An arginine on a helix of the hydrogenase maturation protease from Halomonas beimenensis lay in the middle of the site, between a largely nonpolar patch and the edge of a strand. The binder facing it was a nanobody, numbered here sequentially along its chain. All structures and changes in binding were computed, and none was measured.

Target: MSQAAPPRVLVVGLGNPDRGDDGVGVLLATRLADSLPDGVGLLTGGRDVLSLIDDWAGYDVMLALDAAAPMGHPGRVHRLTSSGEWPVETQAPLSGHALGLFEALALARTLHLPVPHSVVIFAIEAADLTPGAPLSPAVAAAMPGMVERVVDEVARRAART

Starting nanobody: QVQLVQSGGGLVQAGGSLRLSCAASVRTFSDYAMGWYRQAPGKQRELVADIVSETAAYYADSGKGRFTISRDNAKNTVYLQMNRLKPEDTAVYYCHALLAQIRPRKAWGQGTQVTVSS

Predicted complex (target, then binder):
């Protein structure tokens, strides 16, 4: 019985960098570029999440980085793991980018296209989504800890099981 | 291949200001995340600031409130304005460019010395 290859991991920074805290996923992915092991895929930008179907087709694990809707604790980090269905309720803290991601995953499964077997979303609660605004202080303060958490998650996910 | 050419360093008294510039030799400059790092003697290279669009920037704590990163996409140039300089800001400053793709492209500038005298 042959040894399985290590899982291939893709990190994706979601969001619009020109809309205040909605840029945090892109900025975090940019910061990670020097901290991620060789062979880990990295995408950034305000991508249409449906275009991700072709992008993720070489990967077993996807880690998405995004802003979360404001819920009173700016900078708080939510970690969501999905290997399946997204809840139909719209009260989750996720942004429209992450909801679009789950829709793309469902579509790809329906069309029998390749999908990562594991998806992790790190969502950082926004305070300010104003076009042209800088990152809010609370969201900016969360960035160093998030770099560490993502690096740790990549290490756990790249380990064989 | 991206080439980064830096200018604007030098010697300044504490409390003074310097502006660093970094020009990039690419046609798709607006697609690059640009940044400034620094390395003081005996220390590891550390992030100072990065900027992923003309408005989206992140600042490390060491220069927050004193340093401003900006970019001019028409001139393929990124800037670091450093105000109220302290002797602790003495370091070699490096420009950095990142195109985040499945296989990321990275480039470093040649470095420029900034020396802040007391």
């Amino acid at each position: 019985m042959s040894q399985a290859a290590p899982p291939r991991v893709l990190v994706v920074g979601l969001g619009n960098p020109d809309r205040g805290d909605d840029g945090v996923g892109v900025l975090l992915a940019t910061r990670l570029a020097d901290s991620l092991p060789d062979g880990v895929g990295l995408l950034t930008g305000g991508r249409d999440v449906l275009s991700l179907i072709d992008d993720w087709a070489g990967y077993d694990v996807m880690l998405a980085l995004d802003a979360a809707a404001p819920m009173g604790h700016p900078g708080r980090v939510h970690r969501l793991t999905s290997s399946g269905e997204w809840p139909v309720e719209t009260q989750a803290p996720l942004s429209g980018h992450a909801l679009g991601l789950f829709e793309a995953l469902a579509l790809a499964r329906t069309l029998h296209l390749p999908v990562p077997h594991s998806v992790v979303i790190f969502a950082i609660e926004a305070a300010d989504l104003t076009p042209g605004a800088p990152l809010s202080p609370a969201v900016a303060a969360a960035m160093p800890g998030m770099v560490e958490r993502v690096v740790d998650e990549v290490a756990r996910r790249a380990a064989r099981t | 291949q991206v080439q980064l050419v830096q200018s604007g360093g030098g010697l300044v008294q504490a409390g003074g200001s310097l502006r660093l510039s970094c020009a990039a030799s690419v046609r798709t400059f607006s697609d690059y995340a640009m940044g400034w790092y620094r390395q003081a003697p005996g220390k590891q290279r550390e992030l100072v600031a990065d900027i992923v669009s003309e408005t989206a920037a992140y600042y490390a704590d060491s220069g927050k409130g004193r340093f401003t990163i900006s970019r001019d996409n028409a001139k393929n140039t990124v800037y670091l304005q450093m105000n109220r300089l302290k002797p602790e800001d003495t370091a070699v400053y490096y420009c950095h460019a990142l195109l985040a793709q499945i296989r990321p492209r990275k480039a470093w500038g040649q470095g420029t010395q900034v020396t802040v005298s007391s």

That arginine was the target's R31, flanked by the binder's L47 and Y58. CDR2 covered the target's P17, V26 and L27, while CDR3 ran from the target's T30, A33 and D34 across to L42 and L43 on the strand. Each trial was compared with the reference, the best design up to that point.

The first trial made the change L99V in CDR3, and the predicted verdict was an equivalent binder. Neither leucine nor valine held a steady contact with the target, which probably explains the tolerance. Elsewhere, the binder's S53 gained a hydrogen bond to the backbone of the target's P17, and the binder's T55 lost its bond to the target's D18. The starting design remained the reference.

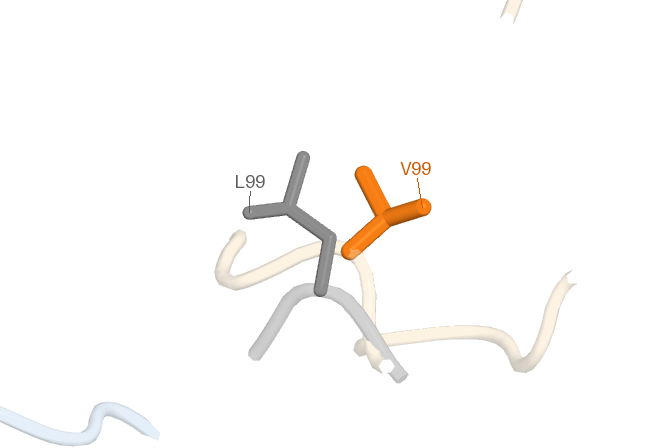
L99V, with no target residue near enough to draw; close-ups show the old side chain in gray, the new one in orange and target residues in blue. The close-ups each come from a single predicted structure, whose polar contacts are dashed; some don't hold up in repeat predictions, and the text doesn't count them.

The variant combining A33N, Y58A and I102W was predicted to engage the target far less strongly than the reference. It had no reliable pose, so only the old contacts could be read. The binder's A33, in CDR1, had rested on the target's T30, its Y58 on R31, A140 and M143, and its I102 on L43 and Y59. Added polarity, a lost ring or extra bulk could each have been responsible.

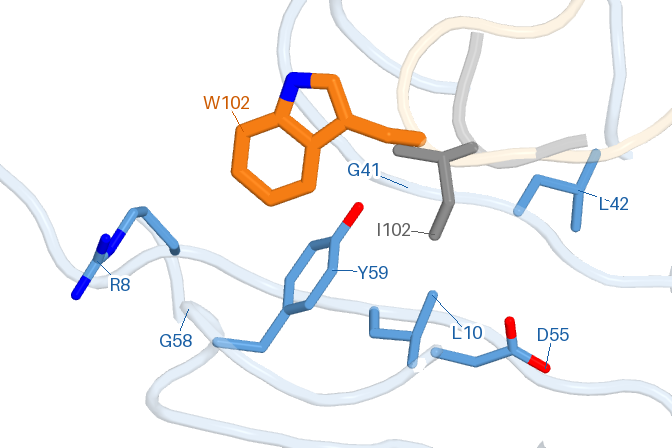
I102W beside the target's L10, L42, D55 and Y59.

T55A, in CDR2, seemed to hurt predicted binding badly. Threonine had hydrogen-bonded to the target's D18 and lain against G132, and the model could not place the alanine variant with confidence. Alanine lacks both the hydroxyl and the branch. Since the D18 bond had vanished harmlessly with L99V, that bond alone was an unlikely explanation.

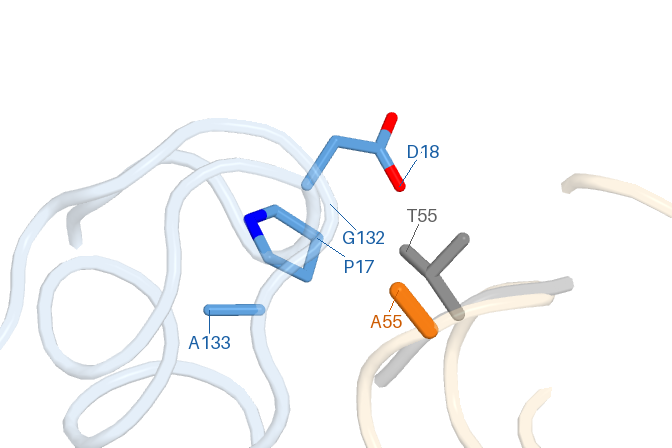
T55A near the target's P17, D18, G132 and A133.

By the model's reckoning, L98S made a far weaker binder. This CDR3 leucine had covered the target's T30 and A33, and no dependable pose emerged without it. A short, polar serine would presumably leave that helix surface poorly covered.

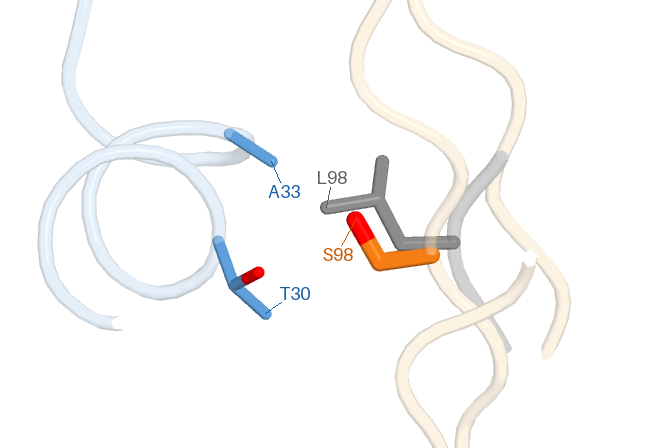
L98S opposite the target's T30 and A33.

For S53R, T55L and A100I together, the predicted verdict was a severely impaired binder. The binder's S53 and T55 had both hydrogen-bonded to the target's D18, and its A100 had fitted against L42 and T44. All the replacements were larger, so crowding was plausible, but the uncertain pose singled out none of them.

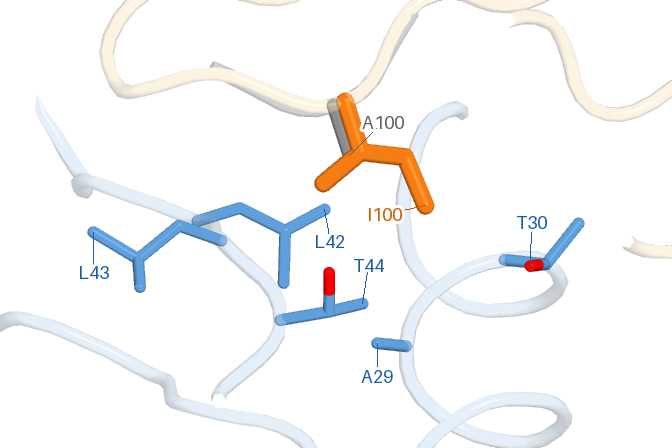
A100I among the target's T30, L42, L43 and T44.

The A57L variant was expected to bind far less strongly than the reference. This CDR2 alanine had only grazed the target's L27 and L135, and the leucine variant found no convincing pose. A light contact need not mean spare room, and leucine may have crowded the interface or disturbed its own loop.

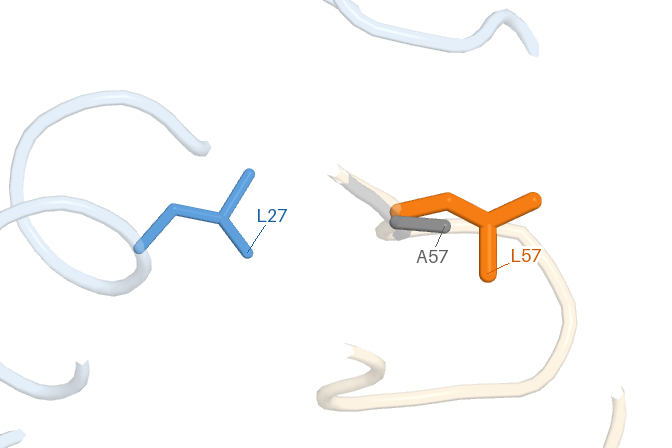
A57L next to the target's L27.

Y58R, also in CDR2, appeared very damaging to predicted binding and left the pose unresolved. Tyrosine had lain against the target's R31, A140 and M143. An aromatic ring suits both an arginine's flat face and nonpolar neighbours, whereas the replacement would probably bring a positive charge close to R31.

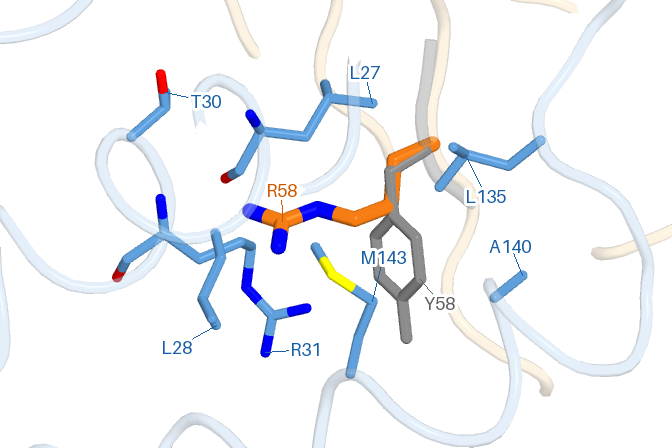
Y58R laid onto the earlier design's pose, near the target's L27, R31, A140 and M143.

The model rated L98F a weaker binder, though the drop was smaller than with serine. Again, no trustworthy pose replaced leucine's contacts with the target's T30 and A33. Phenylalanine kept the nonpolar character but is broader and stiffer, suggesting that shape mattered here too.

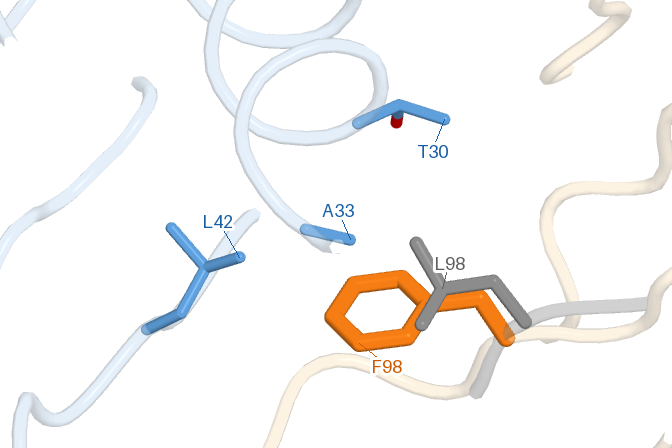
L98F facing the target's T30, A33 and L42.

V52I, in CDR2, drew the computed verdict of a greatly impaired binder. Valine had nestled among the target's P17, V26, L27 and T30, and the variant could not be placed reliably. Isoleucine adds just one carbon, so this spot was probably already full.

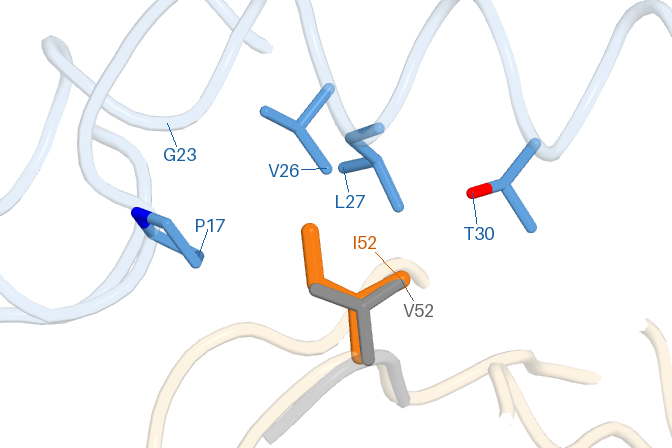
V52I amid the target's P17, V26, L27 and T30.

With L98N, P104W and K106N in CDR3, the binder was predicted to engage far less strongly, and its pose was unclear. The changes took away leucine's cover of the helix, proline's contact with the target's L42, and lysine's salt bridge to the target's D34 and hydrogen bond to the backbone of A33. Asparagine offers neither a broad nonpolar surface nor a charge, but the effects could not be separated.

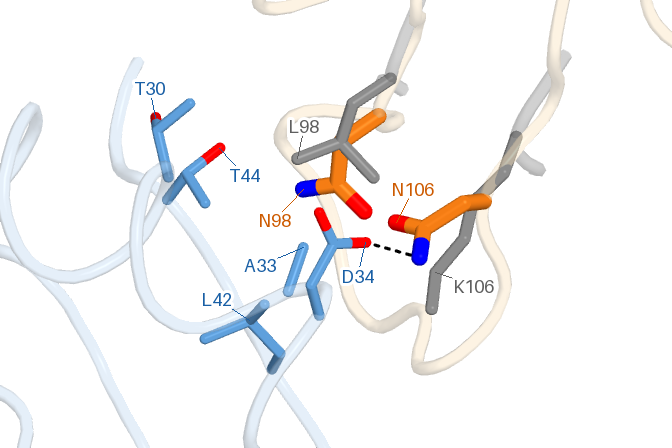
L98N and K106N near the target's T30, A33, D34 and L42.

T28N, L99V and K106R together seemed to help predicted binding greatly, and this variant became the reference. The binder's position 28, in CDR1, made no steady contact before or after, and V99 only brushed the target's T44. R106 kept lysine's salt bridge to the target's D34 and its contacts with A33. Meanwhile the binder's S53 and T55 traded their hydrogen bonds to the target's D18 for bonds to the backbone of P17, and its I102 reached the target's D55.

Arginine's broad charged tip may suit an aspartate better, but the contacts did not clearly explain so large a gain. L99V had been neutral alone, and neither other change was tested separately.

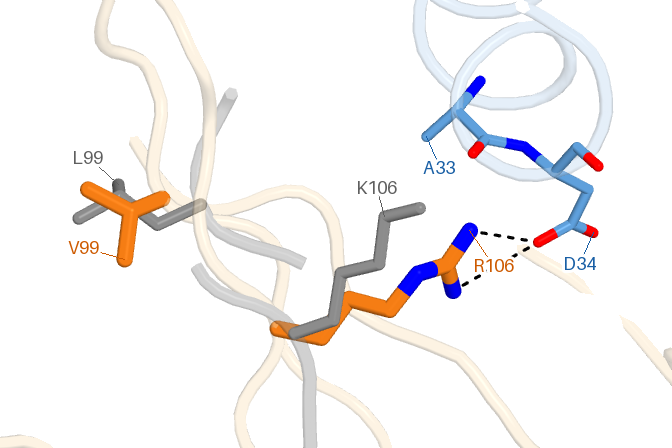
K106R and L99V, shown with the target's A33 and D34.

The model judged the combination of S53H, Y58K and A100R far weaker than this reference, with no credible pose. The binder's S53 had bonded to the backbone of the target's P17, its Y58 had contacted R31 and M143, and its A100 had skimmed L43 and T44. Bulk at the small positions or positive charge beside R31 might have been at fault.

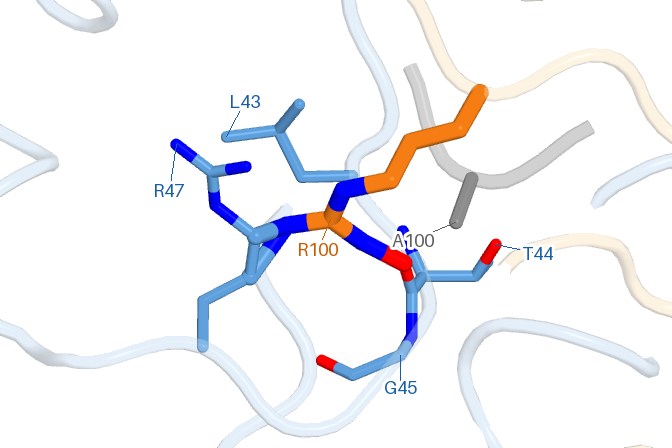
A100R near the target's L43, T44 and R47.

For A56L, in CDR2, the predicted verdict was an improved binder, and it became the reference. Alanine had reached only the target's P17, whereas leucine also lay against G20, G23, L27 and L135. Glycines leave room on a surface, and leucine appeared to fill this largely nonpolar hollow. The binder's Y58 also gained contact with the target's L27, while its V52 and T55 lost a contact and a hydrogen bond, respectively, with P17.

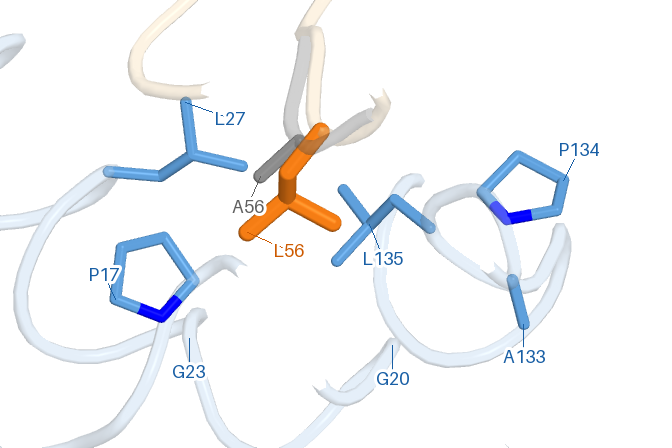
A56L among the target's P17, G20, G23, L27 and L135.

The variant carrying L56I, A57P and V99F was modelled as binding far less strongly and had no settled pose. Isoleucine branches nearer the backbone and might fit leucine's hollow poorly. Proline could equally have bent CDR2, or phenylalanine crowded the spot near the target's T44, so the cause stayed open.

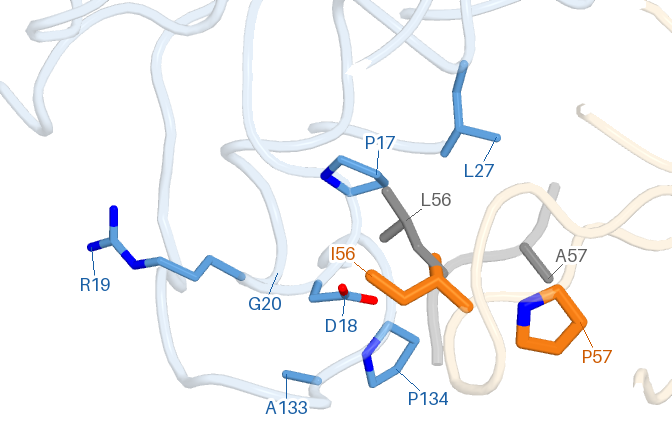
L56I and A57P near the target's P17, G20, L27 and P134.

S53G, L98V and I102N together looked very harmful to predicted binding. Glycine lost serine's hydrogen bond to the target's P17, while valine still touched T30 and A33. Asparagine kept the backbone bond to the target's L42 and hydrogen-bonded to Y59, but gave up isoleucine's packing against L43, D55 and Y59. The binder's Y37 also lost its bond to the target's D34. The new polar contact apparently did not repay these losses, though no single change could be blamed.

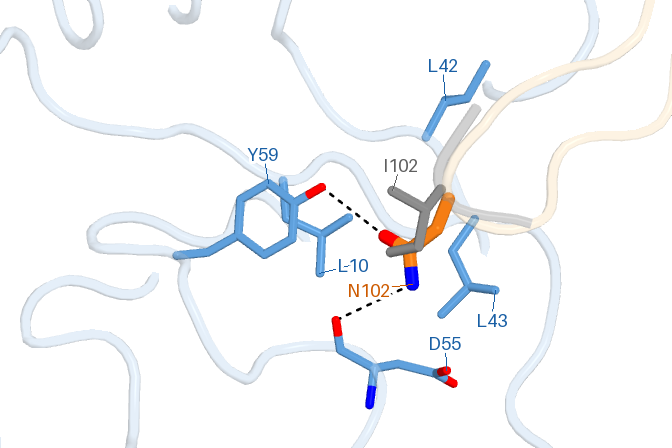
I102N beside the target's L42, L43, D55 and Y59.

By the model's estimate, S53W made a far weaker binder. Tryptophan spread over the target's N16, P17 and D18 but gave up serine's hydrogen bond to the P17 backbone. The binder's E54 gained a backbone hydrogen bond with the target's D18, yet their negative charges now lay close together. The binder's Y37, V52 and L56 lost contacts with the target's D34, V26 and G20, respectively, suggesting that the large ring had shifted the fit.

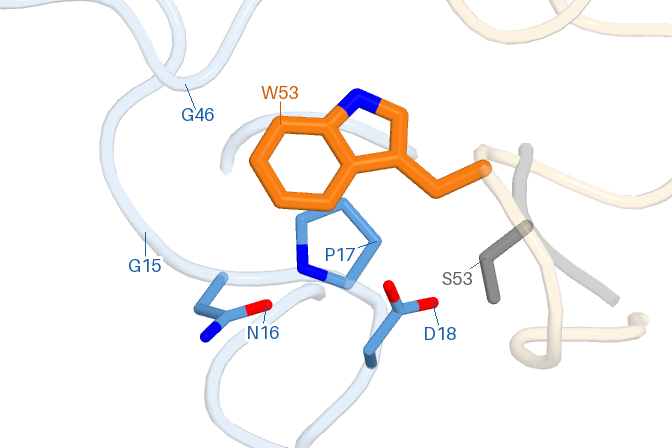
S53W next to the target's N16, P17 and D18.

The best design overall carried T28N, A56L, L99V and K106R. It was predicted to bind far better than the start, and its modelled interface was confident.

Final nanobody: QVQLVQSGGGLVQAGGSLRLSCAASVRNFSDYAMGWYRQAPGKQRELVADIVSETLAYYADSGKGRFTISRDNAKNTVYLQMNRLKPEDTAVYYCHALVAQIRPRRAWGQGTQVTVSS

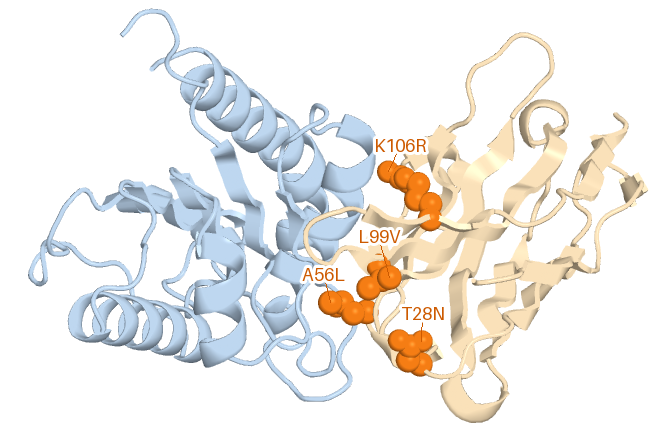
The final complex, with the target in pale blue, the binder in pale orange and the changed side chains as orange spheres.

For this target, the predictions favored closely fitted nonpolar side chains: leucine at binder position 56 in the hollow between the target's P17, L27 and L135, valine at 52 against V26 and L27, and leucine at 98 over T30 and A33. They favored tyrosine at binder position 58 beside the target's R31, which in the final model also formed a salt bridge with the binder's D50 and a hydrogen bond with its Y37. The best design met the target's D34 with arginine at 106 and lined the strand with A100 and I102, though those positions were changed only in groups. Near the target's P17 loop, a small hydrogen-bonding serine at 53 and threonine at 55 were preferred. The predictions argued against extra bulk at binder positions 52, 53 and 57, alanine at 55, positive charge at 58, and a small polar or aromatic side chain at 98.